# Interface substitutions in a minibinder designed against a Francisella synthase

## The starting design and its site

The starting design was a 72-residue, three-helix minibinder directed against 2-C-methyl-D-erythritol 2,4-cyclodiphosphate synthase from Francisella tularensis subsp. tularensis. All complexes were modeled, and the binding outcomes were predicted from those models rather than measured.

Target sequence: MSFRIGHGYDVHKFTSAKQNIIIGGVEIAYHLGLEAHSDGDVLIHALCDAILGALGLGDIGKHFLDTDNQFKNIDSKFFLAEIKKMLDKKQYSISNIDCTIIAQAPKMLPHIEKMRACLANILEIQISQINIKATTTERLGFIGREEGIATHVVCLLYR

Starting binder sequence: NEEEEDAENELKTLMLAARAHAIVEKLKDKAAKRRAQRLYDRMWEIVFKDGDPAETLKKAKELVKKIEKEAQ

Predicted structure:
Amino acid sequence: MSFRIGHGYDVHKFTSAKQNIIIGGVEIAYHLGLEAHSDGDVLIHALCDAILGALGLGDIGKHFLDTDNQFKNIDSKFFLAEIKKMLDKKQYSISNIDCTIIAQAPKMLPHIEKMRACLANILEIQISQINIKATTTERLGFIGREEGIATHVVCLLYR
Amino acid sequence: NEEEEDAENELKTLMLAARAHAIVEKLKDKAAKRRAQRLYDRMWEIVFKDGDPAETLKKAKELVKKIEKEAQ
């Protein structure tokens, strides 16, 4: 049996150019949106990076800075689904996933169970295998100034 | 090195697969969607053969172009 750990981190800046945010596949009503070249789902982006890191396949963010149009504007839910197929190809299973959403606002708690359900469905795992928690920074730093939202994800794979 | 190039090519192929999947899901014309779905399935058949990652990426690029034409 072999184990692989992965970690992902992502951050997106708020913008008044649009409203409502999508996190963990769930749309949350808000007067601001998130600025991104993709769909702006900061949690799924970090989750993708965590799994890719555990697989040794690198960093999705590196390719978002690439000028190749074929790699821009990728829907993160579909990318996560493709990663699930790659897990199957490499014969890895997910043991568990632990996520932290770092945001001063909006409140994440009312949406966490829907996020867990969405992500567990895409990855074909039990909801009990994915935990999501949220915290503020006590108004410190760029998160505390409500400039953006950040996420951390850790995953454990085995085969 | 060769391992880093292989990983890069595999990641690019995954990104193309995600783009293809999204196109297929958004297609409303049943005939075009069916043709695009077969091309997408073919992409994953090639990935599962575990061939050279650079060659796999080349084939994935060709398939994505065909899928994109179905959506035009």
């Amino acid at each position: 049996m072999s184990f692989r750990i992965g970690h992902g981190y992502d951050v997106h800046k708020f913008t008044s150019a649009k409203q409502n945010i999508i996190i963990g596949g769930v749309e949350i009503a808000y007067h601001l949106g998130l600025e991104a070249h993709s769909d702006g789902d900061v949690l799924i982006h970090a989750l993708c990076d965590a799994i890719l890191g555990a697989l040794g396949l690198g960093d999705i963010g590196k390719h978002f800075l690439d000028t190749d149009n074929q790699f821009k504007n990728i829907d993160s839910k579909f990318f996560l689904a493709e990663i699930k197929k790659m897990l199957d190809k490499k014969q890895y299973s997910i043991s568990n996933i632990d996520c932290t959403i770092i945001a001063q606002a909006p409140k994440m708690l009312p949406h966490i169970e829907k996020m867990r359900a969405c992500l567990a469905n895409i990855l074909e795992i039990q909801i009990s295998q994915i935990n999501i928690k949220a915290t503020t920074t006590e108004r410190l730093g760029f998160i505390g100034r409500e400039e953006g939202i950040a996420t951390h994800v850790v995953c454990l794979l085995y085969r | 090195n060769e391992e880093e190039e292989d990983a890069e090519n595999e990641l690019k192929t995954l990104m193309l697969a995600a783009r293809a999947h999204a196109i297929v899901e958004k297609l409303k014309d049943k005939a075009a969607k069916r043709r695009a779905q077969r091309l997408y399935d073919r992409m994953w058949e090639i990935v599962f053969k575990d061939g050279d990652p650079a060659e796999t990426l080349k084939k994935a690029k060709e398939l994505v172009k065909k899928i994109e034409k179905e959506a035009q």

Binder helix 1 lay across a largely hydrophobic surface. Its Leu11 rested against target Leu52 and His63, its Met15 reached target His63, Phe71, Ile74 and Phe79, and its later turns covered target Phe78. Helix 2 met a charged flank, where binder Tyr40 and Trp44 both formed hydrogen bonds to target Glu82. Nearby, binder Glu10 formed salt bridges with target Lys89 and Lys90, and binder Asp50 also paired with that Lys89.

Each variant was made from and compared with the reference, meaning the best binder up to that point. Substitutions were introduced in groups, so explanations involving single residues were inferences.

## Helix 1 and the charged flank

Variant 1 combined L11S with F48Y and ranked far lower than the starting design. Binder Leu11 had touched target Leu52 and His63, and binder Phe48 had lain against target Lys89. The variant could not be placed reliably, leaving its contacts unknown. Replacing a hydrophobic leucine with a small polar serine was the more drastic change and the likelier cause.

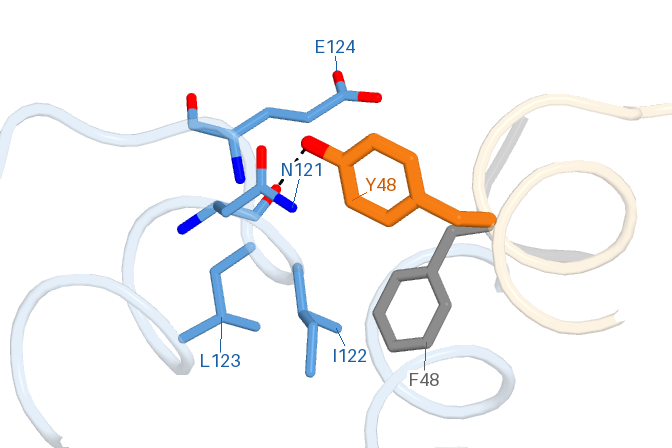
F48Y, with the old binder laid onto the new pose, showing the old side chain in gray, the new one in orange and target Asn121, Ile122, Leu123 and Glu124 in blue. Each close-up shows one of several predicted models, with close polar atoms joined by dashes; the description keeps to bonds found in a majority of the models.

With E8M, L14I, A17W and K65S, variant 2 was much less likely to bind, by the model. Binder Leu14 and Ala17 had both adjoined target Glu82, the leucine also reaching target Met86, whereas binder Glu8 and Lys65 had made little or no contact. No dependable binding mode emerged. Tryptophan may have been too bulky for the space beside the glutamate, although its effect was not isolated.

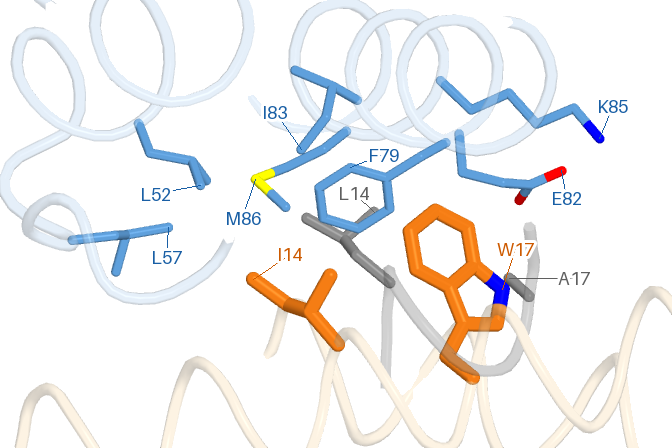
L14I and A17W among target Leu52, Leu57, Phe79, Glu82, Ile83, Lys85 and Met86.

Variant 3 carried L11N and Y40R, and predicted affinity fell sharply. Its position on the target was uncertain. Asparagine put a polar amide where binder Leu11 had made hydrophobic contact, while arginine replaced a tyrosine that had hydrogen-bonded to target Glu82 and Lys85. A positive charge could have suited the glutamate yet repelled the lysine, so either substitution may have contributed.

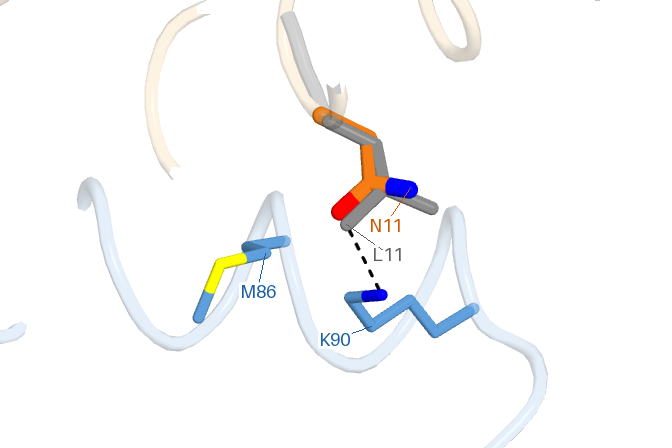
L11N, with the old binder superposed on the new pose, near target Met86 and Lys90.

Variant 4 introduced E8A, H21M, E25S and F48Y and ranked higher, becoming the reference. Binder Met21 and Ser25 stayed against target Phe78, although the hydrogen bond from binder His21 to target Glu82 disappeared. Binder Tyr48 kept the contact with target Lys89, and binder position 8 still only grazed target His63.

Elsewhere, binder Glu10 lost its salt bridge to target Lys89, and binder Trp44 stopped packing against target Glu82 while keeping the hydrogen bond. These changes did not explain the gain, though flexible, nonpolar methionine may have suited the target's phenylalanine ring. The tolerance of F48Y here pointed further to L11S as the liability in variant 1.

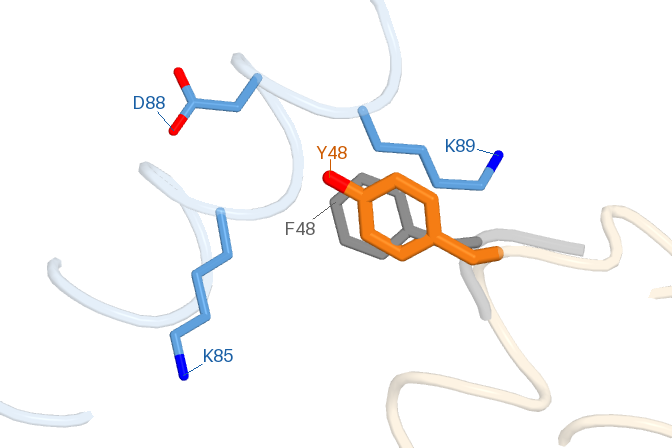
F48Y beside target Lys85, Asp88 and Lys89.

## The target loops at the rim

In variant 5, L16E and V64N left predicted affinity about the same, and neither was retained. Binder Leu16 had leaned on target Gln70 and Phe71, and binder Val64 had brushed the same glutamine, but neither replacement held a contact. The binder shifted, its Leu11 trading target Ile60 for Leu57 and its Glu10 regaining the salt bridge to target Lys89. Such rearrangements may have offset the losses.

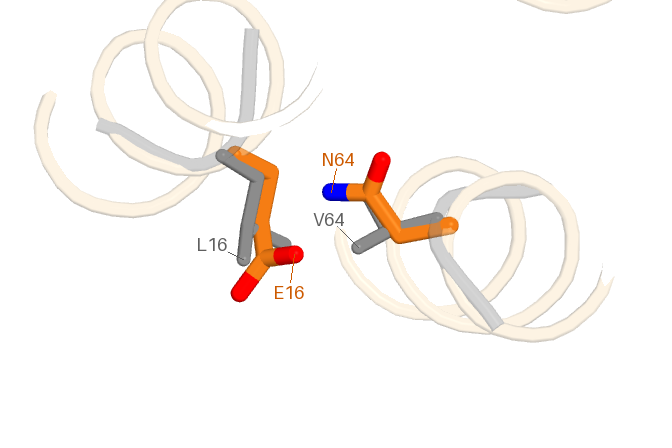
L16E and V64N, with the old binder laid onto the new pose.

The pair A7F and W44Y, in variant 6, was predicted to diminish binding greatly. Binder Phe7 extended beyond target Leu57 to Gly58 and His63, but binder Leu11 left target Leu52 and binder Glu10 lost its salt bridge to target Lys90. Binder Tyr44 kept contact with target Lys85 while losing the tryptophan's hydrogen bond to target Glu82 and its contact with target Met86. New hydrogen bonding from binder Tyr48 to that glutamate evidently did not compensate. The added ring may have displaced helix 1, and tyrosine may have lacked the reach of tryptophan.

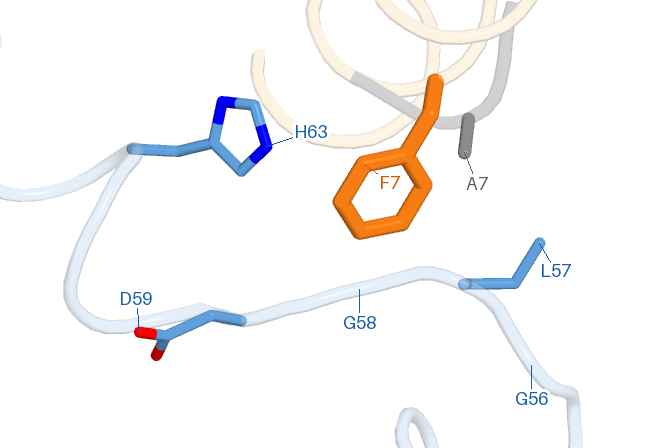
A7F with target Gly56, Leu57, Gly58, Asp59 and His63.

## The target helix bearing Phe78 and Glu82

Variant 7, with A17Y, A18L, R19L and M21N, ranked far below the reference. In the reference, binder Ala17 had touched target Glu82, binder Ala18 had fitted against target Phe78 and Phe79, binder Arg19 had met target Gln70, and binder Met21 had covered target Phe78. The model found no convincing placement for the variant. Crowding at position 18 was one plausible cause, and a polar amide facing an aromatic ring at position 21 was another.

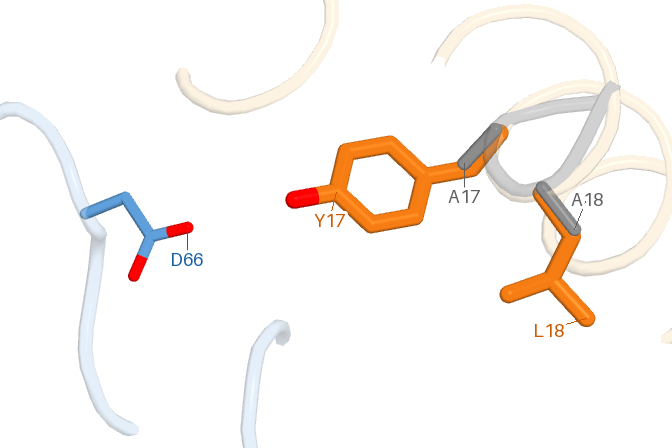
A18L and A17Y, with the old binder overlaid on the new pose and target Asp66 drawn.

Variant 8 contained L14Y, L16T, M21Y and Y48R and was predicted to bind more weakly. Binder Tyr14 kept target Met86 but lost target Glu82, and binder Trp44 withdrew from that methionine, suggesting that the new ring fitted poorly. Binder Thr16 scarcely reached target Gln70 and Phe71. Binder Arg48 exchanged packing against target Lys89 for a potentially repulsive approach to target Lys85. Binder Tyr21 spread from target Phe78 onto Ala81 and Glu82, but this broader contact did not rescue the combination.

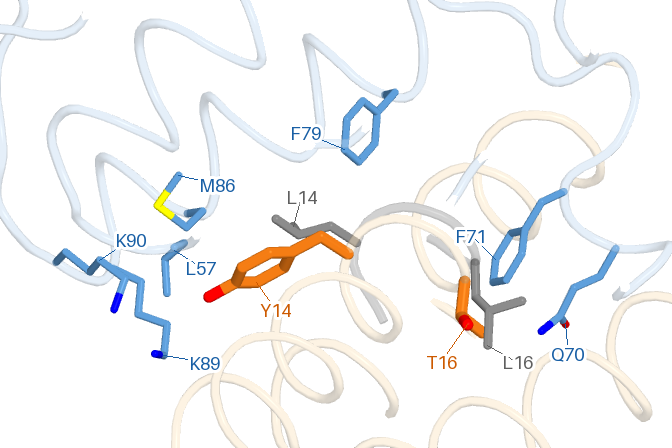
L14Y and L16T with target Leu57, Gln70, Phe71, Phe79, Met86, Lys89 and Lys90.

When A17L, A22T, D29R and K59E were made in variant 9, predicted affinity rose, and all four were carried forward. Binder Ala22 had rested on target Phe78, whereas threonine contacted target Asp75 and formed a hydrogen bond to its backbone. Loops often leave backbone groups available to a short hydroxyl side chain, making this a plausible source of the gain. Binder Leu17 remained against target Glu82, and binder Ala18 lost contact with target Phe78. Neither binder position 29 nor 59 steadily touched the target before or after.

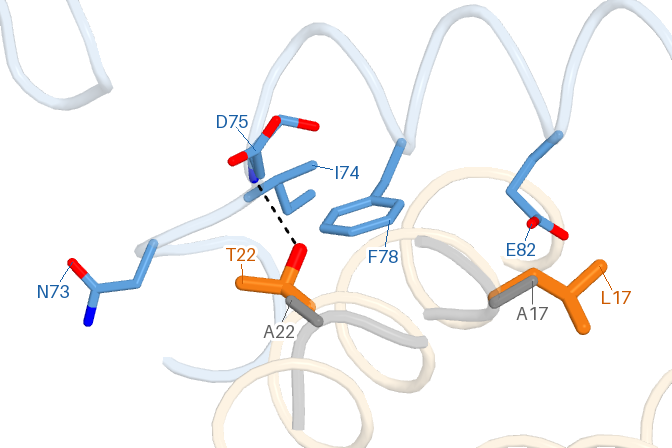
A22T and A17L beside target Asn73, Ile74, Asp75, Phe78 and Glu82.

## The hydrophobic center and its polar neighbors

Variant 10 added L14I and V24I and was predicted to bind more tightly, so it became the reference. Binder Ile14 retained the leucine's contacts with target Phe79, Glu82 and Met86 but no longer reached target Ile83. Binder position 24 stayed outside the interface. No added contact accounted for the result, although isoleucine's branching near the backbone may have improved the local fit or the binder's own packing. The outcome also suggested that L14I alone had not caused the decline in variant 2.

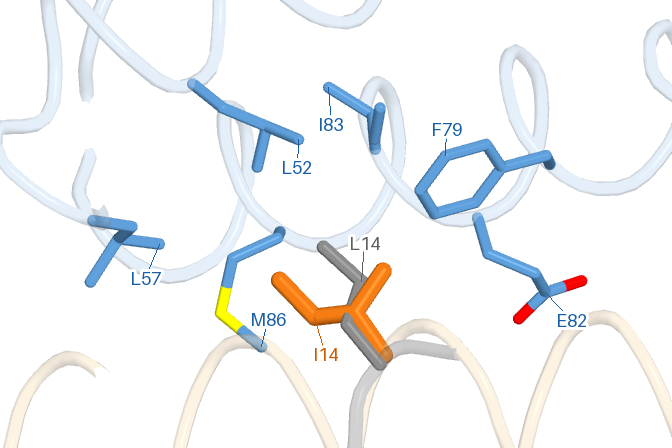
L14I surrounded by target Leu52, Leu57, Phe79, Glu82, Ile83 and Met86.

Variant 11 brought together L11S, M15I, A18I and Y40N and was far less likely to bind, by the model. Binder Leu11 had engaged target Leu52, Ile60 and His63, while binder Met15 had spanned target His63, Phe64, Phe71, Ile74 and Phe79. The variant altered both, enlarged the alanine facing target Phe79 and shortened the side chain bridging target Glu82 and Lys85. Its pose was too uncertain to interpret, as with the earlier variants that made position 11 polar.

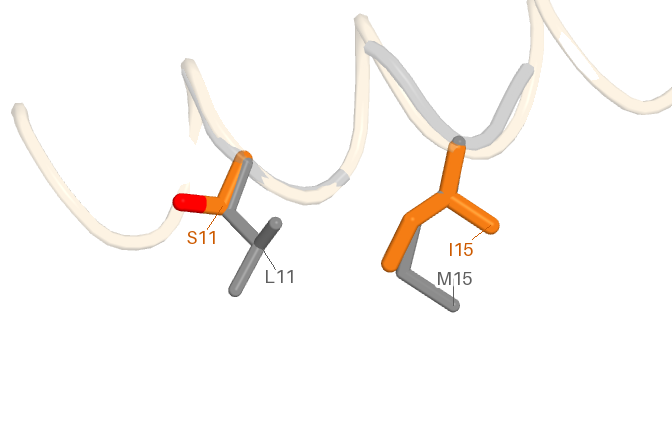
L11S and M15I, with the old binder superposed on the new pose.

For variant 12, bearing I14F, Y48E, D50S and K61R, predicted affinity fell steeply. Binder Phe14 kept target Glu82 and Met86 but lost target Phe79, and binder Leu11 left target Ile60. As with tyrosine, an aromatic ring seemed ill suited to position 14. Binder Glu48 hardly touched target Lys89 despite their opposite charges, and binder Ser50 made a hydrogen bond to that lysine in place of a salt bridge. Binder Arg61 hydrogen-bonded to target Gln70, where lysine had only packed, apparently without making up the difference.

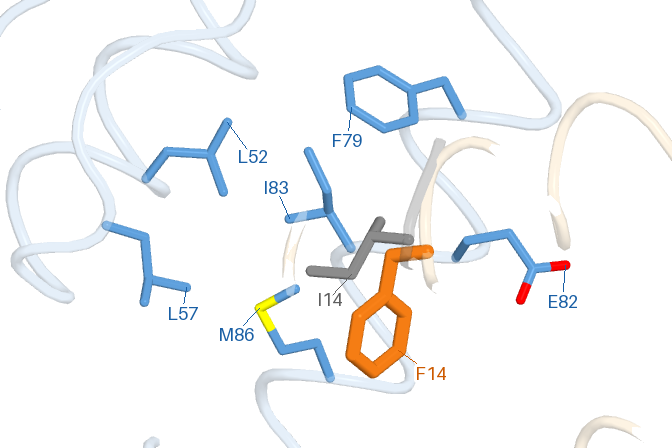
I14F among target Leu52, Leu57, Phe79, Glu82, Ile83 and Met86.

Variant 13 comprised A18V, M21A, T22A and Y40K and ranked lower. Binder Val18 added target Phe71, Phe78 and Glu82 to its contact with target Phe79, but binder Leu11 lost target Ile60 and His63, perhaps because the extra bulk tilted the helix. Binder Ala21 still touched target Phe78, while binder Ala22 met target Ile74 and lacked the hydrogen bond to target Asp75. Binder Lys40 formed a salt bridge with target Glu82 but approached the like charge of target Lys85. Neutral tyrosine, able to donate and accept hydrogen bonds, had accommodated both.

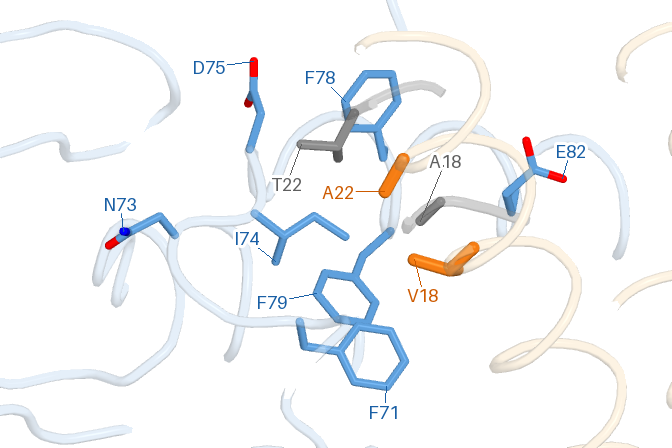
A18V and T22A with target Phe71, Asn73, Ile74, Asp75, Phe78, Phe79 and Glu82.

The substitutions I14L, T22H, Y40H and D50Q in variant 14 were together predicted to diminish binding. Binder Leu14 exchanged target Phe79 for Ile83, and binder His22 touched target Asp75 and Phe78 without the backbone hydrogen bond. Binder His40 bonded to target Glu82 but not Lys85, and binder Gln50 no longer held target Lys89. Binder Arg19 also lost its hydrogen bonds to the backbone of target Gln70 and Lys72. These polar losses probably outweighed a new salt bridge between binder Lys12 and target Asp66.

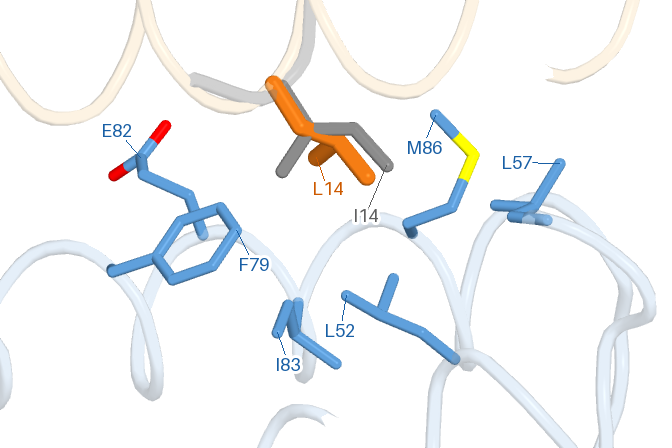
I14L beside target Leu52, Leu57, Phe79, Glu82, Ile83 and Met86.

Variant 15, with L11V, M15I, S25W and K65H, was predicted to bind more weakly. Binder Val11 kept target Leu52 and His63 but traded target Ile60 for Leu57. Binder Ile15 retained the surrounding phenylalanines but lost target His63 and Ile74, consistent with a shorter reach than methionine. Binder Trp25 found no partner beyond target Phe78, and binder His65 lost a marginal contact with target Gln70. Preserving hydrophobicity at positions 11 and 15 seemed to preserve a defined pose, with side-chain length still affecting the fit.

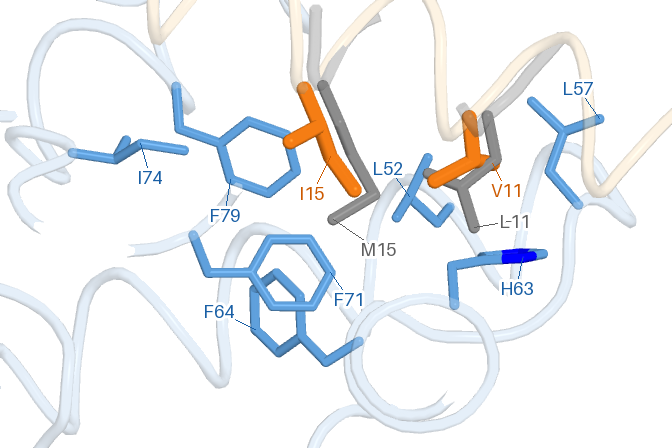
M15I and L11V with target Leu52, Leu57, His63, Phe64, Phe71, Ile74 and Phe79.

## The interface as a whole

Variant 10 was the best design overall and ranked far higher than the start, with a confidently modeled interface. It carried E8A, L14I, A17L, H21M, A22T, V24I, E25S, D29R, F48Y and K59E.

Final binder sequence: NEEEEDAANELKTIMLLARAMTIISKLKRKAAKRRAQRLYDRMWEIVYKDGDPAETLKEAKELVKKIEKEAQ

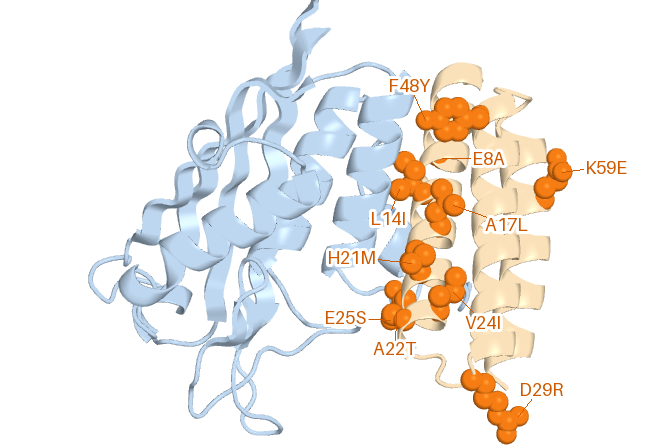
The final complex, with the target in pale blue, the binder in pale orange and side chains differing from the start as orange spheres.

The predictions favored an aliphatic face on binder helix 1, with Leu11 against target Leu52, Ile60 and His63, and a long, flexible Met15 among the target's phenylalanines. Binder Ile14 against target Phe79 and Met86, a small binder Ala18 and binder Met21 over target Phe78 completed that face. Around it, they favored well-placed polar partners: binder Thr22 and Arg19 for the target's loop backbone, binder Tyr40 and Trp44 for target Glu82 and Lys85, and acidic binder Glu10 and Asp50 for target Lys90 and Lys89, with an aromatic ring at binder position 48.

Although each was tested only alongside other substitutions, the predictions argued against polar residues at binder position 11, aromatic rings at 7, 14 and 17, added bulk at 18, shorter side chains at 15 and 44, positive charge at 40 and either charge at 48.